The target was a DNA-binding response regulator of the OmpR family, from Parvularcula.

Target sequence: MTTTLILLAEDNVMIGMMMQLDLQDAGYEVAGPAVTNAAALKLLAGSRPALALVDIDLKDGDSGLDLARTLKDEFDVPTLFVTGQTQEASGEALGVLTKPFQSETLLSSVEAALDYIRTGTQPAPQPGLIWF

Starting nanobody (VHH), numbered sequentially along the chain: QVKLQQSGGGLVQPGGSLRLSCAASESIAGALLLGWYRQAPGNQRELVATIGRFGKLKYADSVKGRFTISRDNAKNTVYLQMNNLEPGDTAVYYCNLERLDPSLEYEEYWGQGTQVTVSS

Folding the sequences together gives this model.
Amino acid sequence: MTTTLILLAEDNVMIGMMMQLDLQDAGYEVAGPAVTNAAALKLLAGSRPALALVDIDLKDGDSGLDLARTLKDEFDVPTLFVTGQTQEASGEALGVLTKPFQSETLLSSVEAALDYIRTGTQPAPQPGLIWF
Amino acid sequence: QVKLQQSGGGLVQPGGSLRLSCAASESIAGALLLGWYRQAPGNQRELVATIGRFGKLKYADSVKGRFTISRDNAKNTVYLQMNNLEPGDTAVYYCNLERLDPSLEYEEYWGQGTQVTVSS
């Protein structure tokens, strides 16, 4: 058995490190946090995350929407958006988790996304978490 | 506990073709990655081809243009079409399936191996 790898793209350093610690504490391996699209894609050398957690607004004007499209089309990695800007979210991802959120909500949302990936069965929506 | 049953190998002359099949005992629709690897005597097992969840293809440089990986989810089978075979393609070929288990951890399954021999 191999630990599930999650890619994390988040440009707010404090939020990114808190998410990384929460995920690692729950038993996931984390690639990131990456603050730009280029940095996120560079982390994929030699590995394939099961899931990417991507904020739509990244550093230097980078778009998490563009990152999610690239991850799907070129790297075969599904995305869950984790963002305060749900209006721009689209079918490039599995769904959206809205900021702000508690650590428990982050972890339950990641579990739901991974189970969605595993089974193809869309989970129930919950406050702050919408599936496409 | 997925079983991967391989078939289709054998002896072939250089320039010939073979099609390898790998039938899974469970659905492959949720698989994260399906692949073919090969191992010649005295060498490490090496990647030949993979196909991802969204259909992304990857090939070893030595087989590009000659080999084609494909999948048939209805038959729970992954294939490797091998054309213009060369003596350097001689190896035991293994199919591989990677997925998440119910505990959301990676799990990996290997087929039993199929000998492919290319000789003049």

All structures and binding outcomes described here were computed predictions, with no experiments behind them.

## Mutant 1: F54Q+L100W+E105H

F54Q+L100W+E105H produced a large loss in predicted affinity. In the starting binder, Phe54 of CDR2 lay against target Lys72, Asp76 and Pro78. In CDR3, Leu100 met target Leu114 and Arg118, and Glu105 met target Met1. The mutant could not be placed reliably on the target, and no single substitution could be blamed. The starting design remained the current lead.

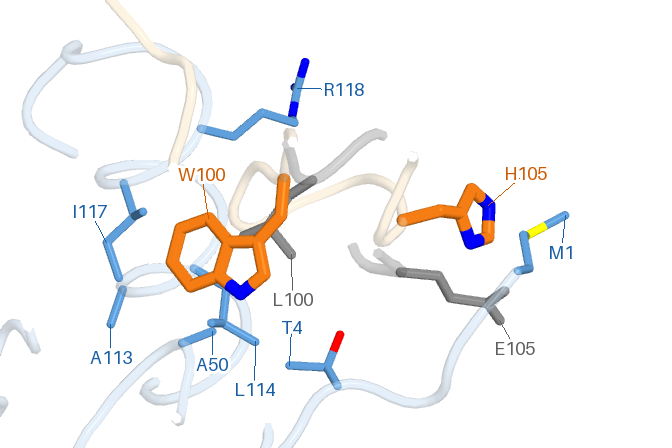
L100W and E105H overlaid on the starting pose, with old side chains gray, new ones orange, and target residues, including Met1, Leu114 and Arg118, blue. Here and below, any dashes link polar atoms that lie close in one sampled model; the text goes by what most predictions agree on, which may be fewer bonds.

## Mutant 2: Y106G

Y106G appeared inconsequential for predicted binding and was not kept. Tyr106 in CDR3 had rested on target Thr2, Thr3, Thr4 and Ala50 and hydrogen-bonded to the backbone of target Arg48 and Ala50. Glycine retained only the main-chain hydrogen bond with target Thr2, suggesting that the tyrosine side chain added little overall.

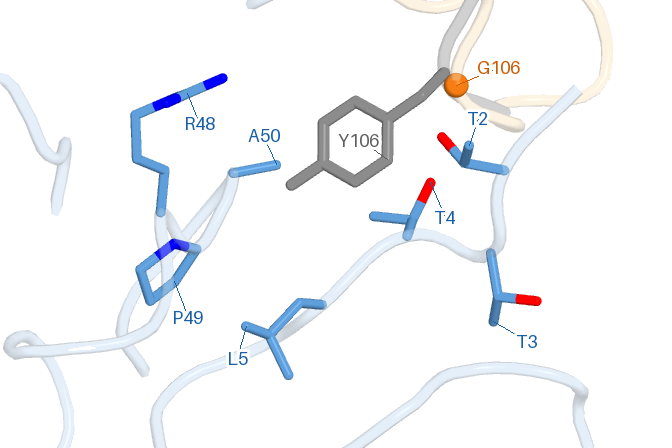
Y106G beside target Thr2, Thr4, Arg48 and Ala50.

## Mutant 3: L104H

With L104H, modelled target engagement was comparable to that of the current lead. Histidine preserved this CDR3 position's backbone hydrogen bond to target Thr4 and its contacts with the target helix at Glu111, Leu114 and Asp115. It added a hydrogen bond to Asp115, perhaps offset by the cost of burying a polar ring. Leucine stayed.

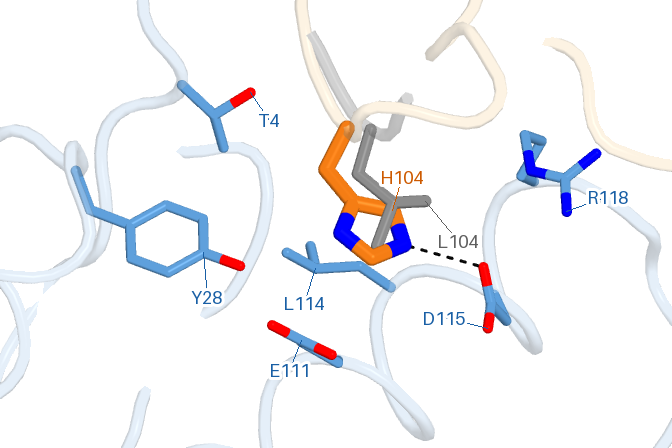
L104H among target Thr4, Glu111, Leu114 and Asp115.

## Mutant 4: Y106L

Adding Y106L was predicted to make binding no different, and it was set aside. Leucine kept the main-chain bond and packing with target Thr2 but gave up tyrosine's other contacts. Binder Leu100 and Asp101 gained contacts with target Ile117 and Met1, respectively. Again, the aromatic ring seemed dispensable.

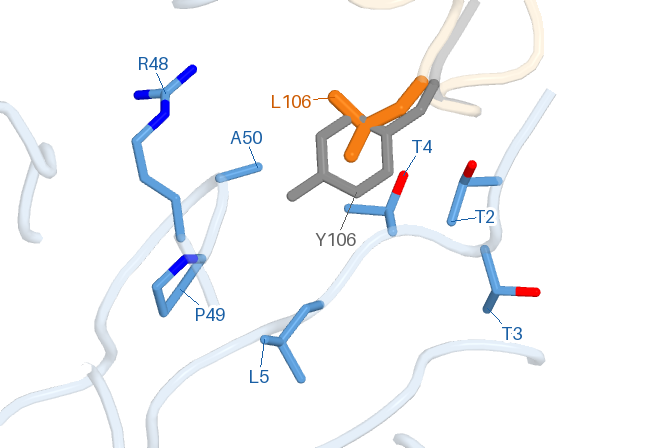
Y106L near target Thr2, Thr3, Thr4 and Ala50.

## Mutant 5: K56N

Against the current lead, K56N was predicted to bind far more weakly. Lys56 in CDR2 had lain against target Glu74 and Asp76, and with asparagine no dependable binding mode emerged. A long, positive side chain probably suited this acidic patch better than a short, neutral one, and lysine was retained.

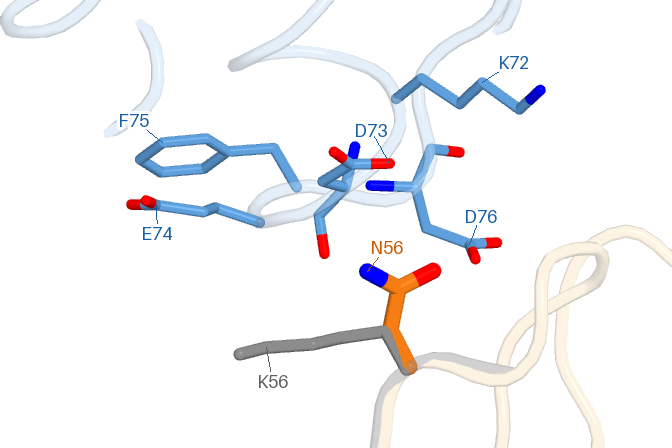
K56N overlaid on the earlier pose, near target Asp73, Glu74 and Asp76.

## Mutant 6: P102R+E105R+Y106Q

P102R+E105R+Y106Q brought a gain in predicted affinity and became the current lead. Within CDR3, Gln106 kept the main-chain bond to target Thr2 and contact with Thr4, adding hydrogen bonds from its backbone to Thr4 and from its side chain to the backbone of target Leu5. Binder Arg105 touched target Met1, as glutamate had, and binder Leu100 reached target Ile117.

Binder Arg102 put a positive charge near target Arg118, which proline had only grazed. The new hydrogen bonds may have outweighed that repulsion, but the individual contributions were not separated.

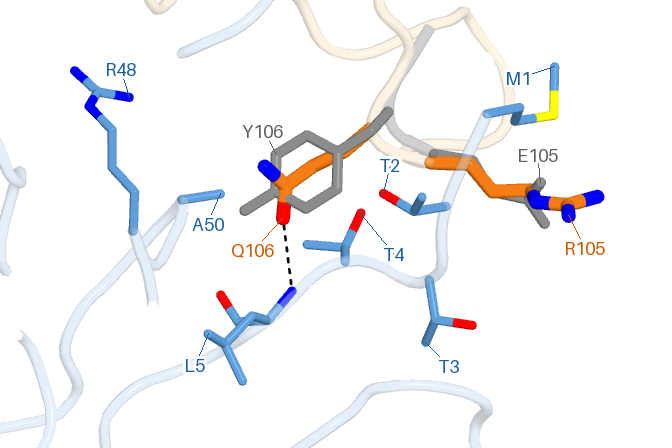
Y106Q and E105R with target Met1, Thr2, Thr4 and Leu5.

## Mutant 7: E107L

E107L appeared beneficial to predicted binding and was carried forward. This CDR3 position was peripheral: glutamate had brushed target Met1, and leucine brushed Thr2. Binder Gln106 exchanged its main-chain bond with target Thr2 for a hydrogen bond to the backbone of target Arg48. Binder Lys56 lost contact with target Asp76, and binder Arg99 approached target Arg118. These mixed shifts did not clearly explain the gain.

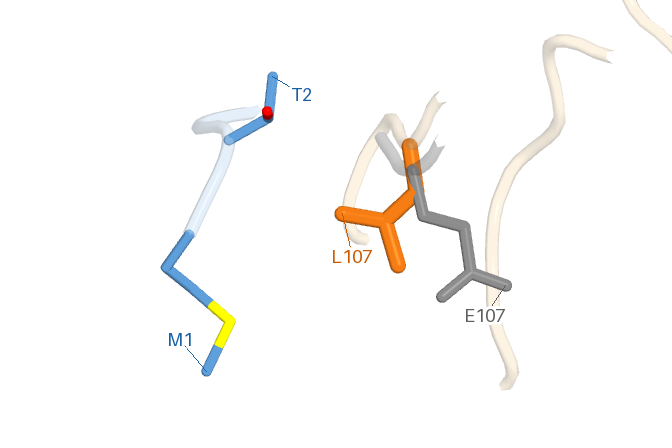
E107L beside target Met1 and Thr2.

## Mutant 8: F54R

F54R reduced modelled target engagement relative to the current lead and was dropped. Arginine kept the backbone hydrogen bond to target Asp76 and contact with Lys72, but lost the ring's packing against target Asp76 and Pro78. Neighboring polar contacts also rearranged, with binder Lys56 trading a salt bridge to target Glu74 for contacts with Asp73. A flat, nonpolar ring probably fitted this surface better.

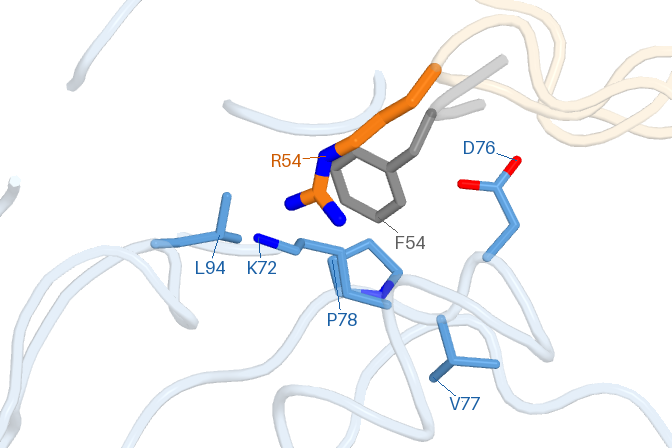
F54R facing target Lys72, Asp76 and Pro78.

## Mutant 9: F54E

Introducing F54E was predicted to make binding much weaker. Glutamate still touched target Asp76 and kept the backbone bond to it, but no longer covered target Lys72 or Pro78. The salt bridge from binder Lys56 also disappeared. Placing a carboxylate beside an acidic patch likely compounded the loss of the ring. Phenylalanine stayed.

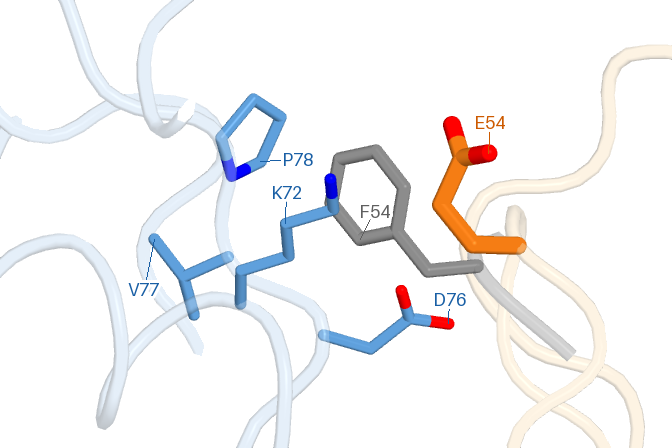
F54E beside target Lys72, Asp76, Val77 and Pro78.

## Mutant 10: D101Q

Compared with the current lead, D101Q was far weaker in predicted binding and was discarded. Asp101 in CDR3 had only skimmed target Arg118, and glutamine made no lasting contact, so direct interactions did not explain the loss. Elsewhere, binder Ser103 gained hydrogen bonds to target Thr4 and Tyr28, while binder Leu33 left target Arg48, hinting at a change in loop shape or docking.

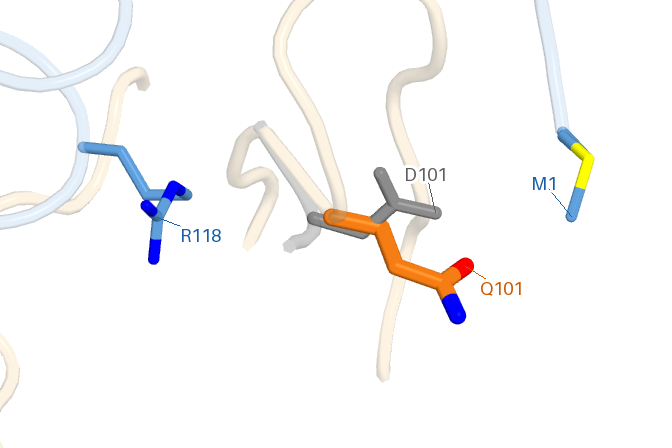
D101Q with target Met1 and Arg118.

## Mutant 11: G52K

G52K caused a large drop in predicted affinity and was not kept. Gly52 in CDR2 had sat just within reach of target Asp76, and the lysine mutant yielded no trustworthy complex. Although the charges were complementary, there may have been no room for a long side chain, or the loop may have needed glycine's backbone freedom.

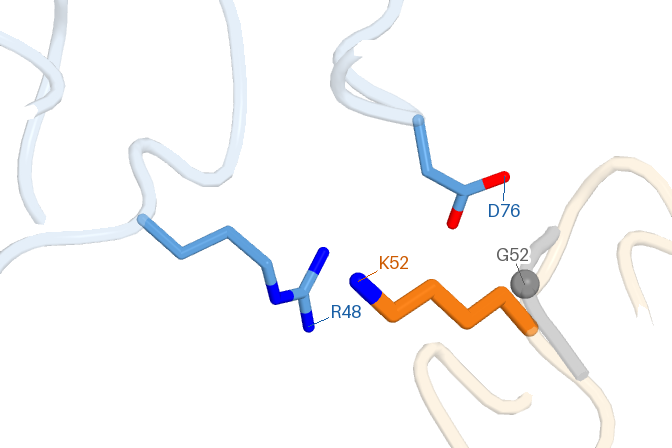
G52K near target Arg48 and Asp76.

## Mutant 12: F54I

F54I appeared highly detrimental to predicted binding, leaving the current lead unchanged. Isoleucine touched only target Lys72, giving up the packing on target Asp76 and Pro78 and the backbone bond to Asp76. Hydrophobicity alone therefore seemed insufficient, as a short, branched side chain presumably could not reproduce the ring's reach and shape.

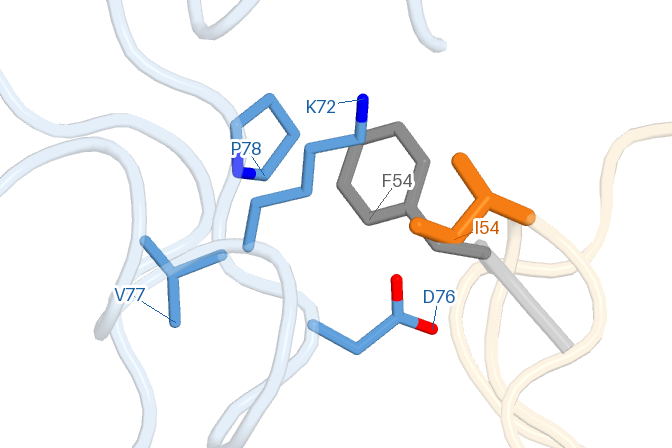
F54I facing target Lys72, Asp76 and Pro78.

## Mutant 13: R99S

R99S left modelled target engagement about level with the current lead and was not adopted. Arg99 in CDR3 had been close to the similarly charged target Arg118, whereas serine had no persistent partner on the target. Any repulsion between the arginines was probably mild, perhaps screened by solvent.

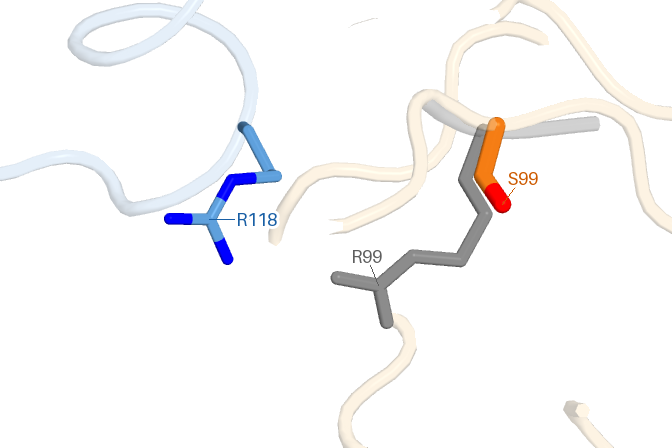
R99S near target Arg118.

## Mutant 14: R53Y

Adding R53Y was predicted to tighten binding, and this mutant became the current lead. Like arginine, tyrosine at this CDR2 position lay against target Pro78 and Ile117 and made a backbone hydrogen bond to target Asp76. The hydrogen bond to the Ile117 backbone was lost, as was the salt bridge between binder Lys56 and target Glu74, so neither seemed essential. An aromatic ring may simply have matched the nonpolar proline and isoleucine better.

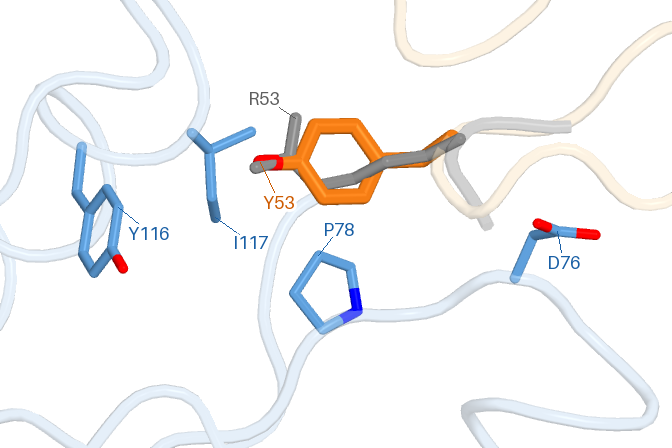
R53Y with target Asp76, Pro78, Tyr116 and Ile117.

## Mutant 15: D101S+L104N+L107F

Set against the current lead, D101S+L104N+L107F was predicted to bind more weakly and was dropped. Binder Ser101 gained a backbone hydrogen bond to target Arg118. Binder Asn104 still engaged target Thr4 and Leu114, but replaced leucine's other packing with hydrogen bonds to target Glu111, Asp115 and Arg118. Binder Phe107 only grazed target Thr2, against which leucine had by then settled. The added hydrogen bonds may not have repaid the lost packing and the cost of shedding water, though no substitution was tested alone.

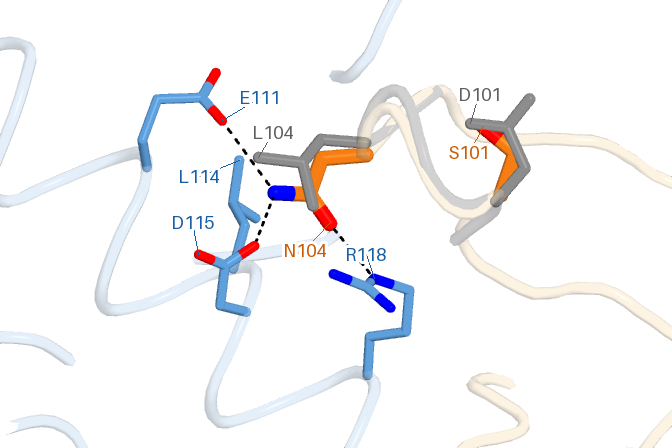
L104N and D101S beside target Glu111, Leu114, Asp115 and Arg118.

## Mutant 16: G30A

G30A gave roughly unchanged predicted affinity and was not carried forward. Gly30 in CDR1 had lightly touched target Ile117 and Arg118, and alanine extended this faint contact to target Thr119 and Gly120. Binder Tyr53 gained a hydrogen bond to the target Ile117 backbone. The rim of the interface seemed to tolerate a methyl group without rewarding it.

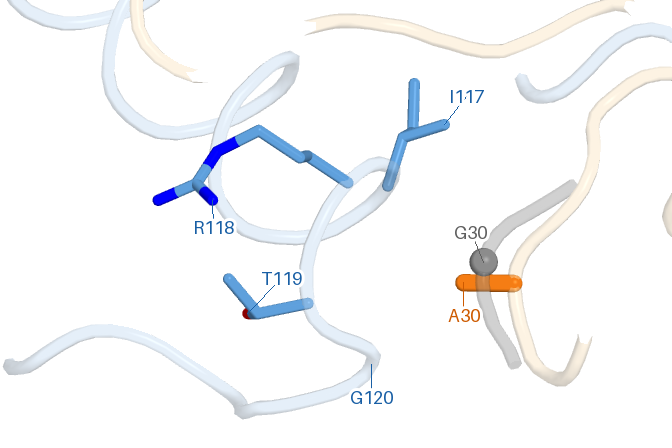
G30A near target Ile117, Arg118, Thr119 and Gly120.

## Mutant 17: Y53D

Y53D appeared severely damaging to predicted binding, so tyrosine stayed. Aspartate lost the packing on target Pro78 and Ile117 and brought a negative charge close to target Asp76. The backbone bonds from binder positions 53 and 54 to Asp76 disappeared, as did the contact of binder Leu32 with target Ala50. Repulsion and lost nonpolar contact plausibly unseated CDR2.

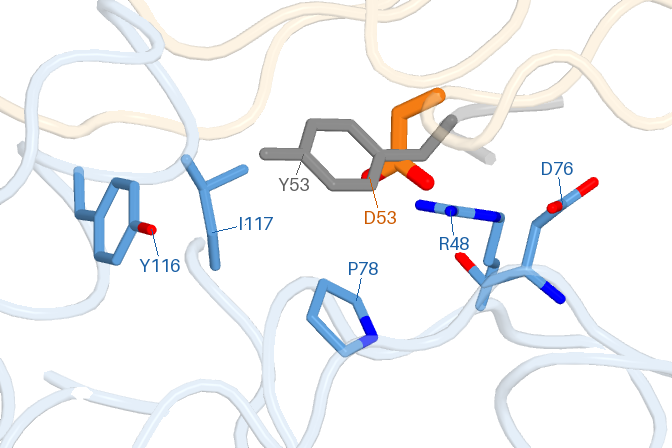
Y53D beside target Asp76, Pro78 and Ile117.

## Mutant 18: L32I+E98R+L100F

L32I+E98R+L100F sharply reduced modelled target engagement and was rejected. In CDR1, Ile32 lost leucine's packing on target Ala50. In CDR3, Arg98 found no stable partner where glutamate had brushed target Arg48. Binder Phe100 kept leucine's contacts and added target Thr4 and Ala50, while binder Leu104 and Gln106 lost their backbone bonds to Thr4. The larger ring may have displaced them, but the accompanying substitutions could also have been responsible.

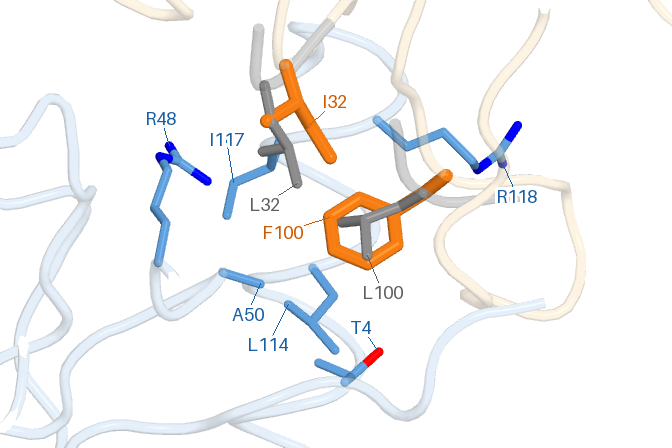
L100F and L32I with target Thr4, Ala50, Leu114 and Ile117.

## The resulting design

The best design overall carried R53Y+P102R+E105R+Y106Q+E107L. Its interface was modelled with confidence, and it was predicted to bind far better than the starting nanobody.

Final sequence: QVKLQQSGGGLVQPGGSLRLSCAASESIAGALLLGWYRQAPGNQRELVATIGYFGKLKYADSVKGRFTISRDNAKNTVYLQMNNLEPGDTAVYYCNLERLDRSLRQLEYWGQGTQVTVSS

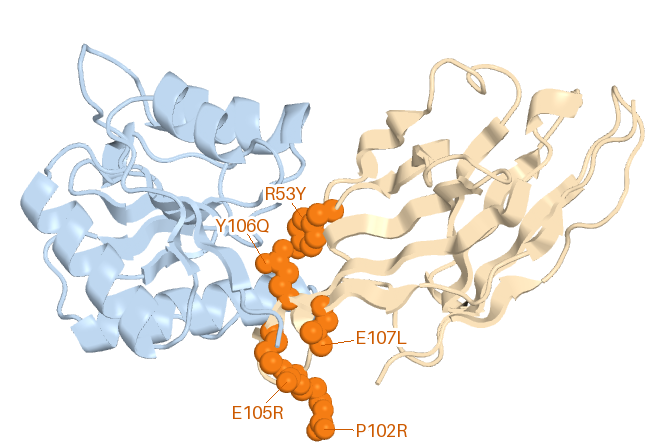
The whole final complex, with the target pale blue, the binder pale orange, and side chains that differ from the start shown as orange spheres.

The predictions favored a binder that held this target mainly through CDR2 and CDR3. In CDR2, they preferred aromatic rings, with Tyr53 on target Pro78 and Ile117 and Phe54 on target Lys72, Asp76 and Pro78, each also bonding to Asp76 through its backbone. They also favored keeping binder Gly52 small and binder Lys56 long and positive beside target Glu74.

In CDR3, the favored design placed Leu100 and Leu104 against the target helix around Leu114, although histidine served equally at 104. Binder Gln106 hydrogen-bonded to target Thr4, Leu5 and Arg48, but its benefit was seen only in combination with Arg102 and Arg105. Leucine was preferred to glutamate at binder position 107, and aspartate to glutamine at 101, despite little direct contact.

The predictions argued against acidic side chains at binder positions 53 and 54, removing the ring at 54, lysine at 52 and asparagine at 56. Large aromatics at 100 and asparagine at 104 also warranted caution, although they were tried only alongside other substitutions.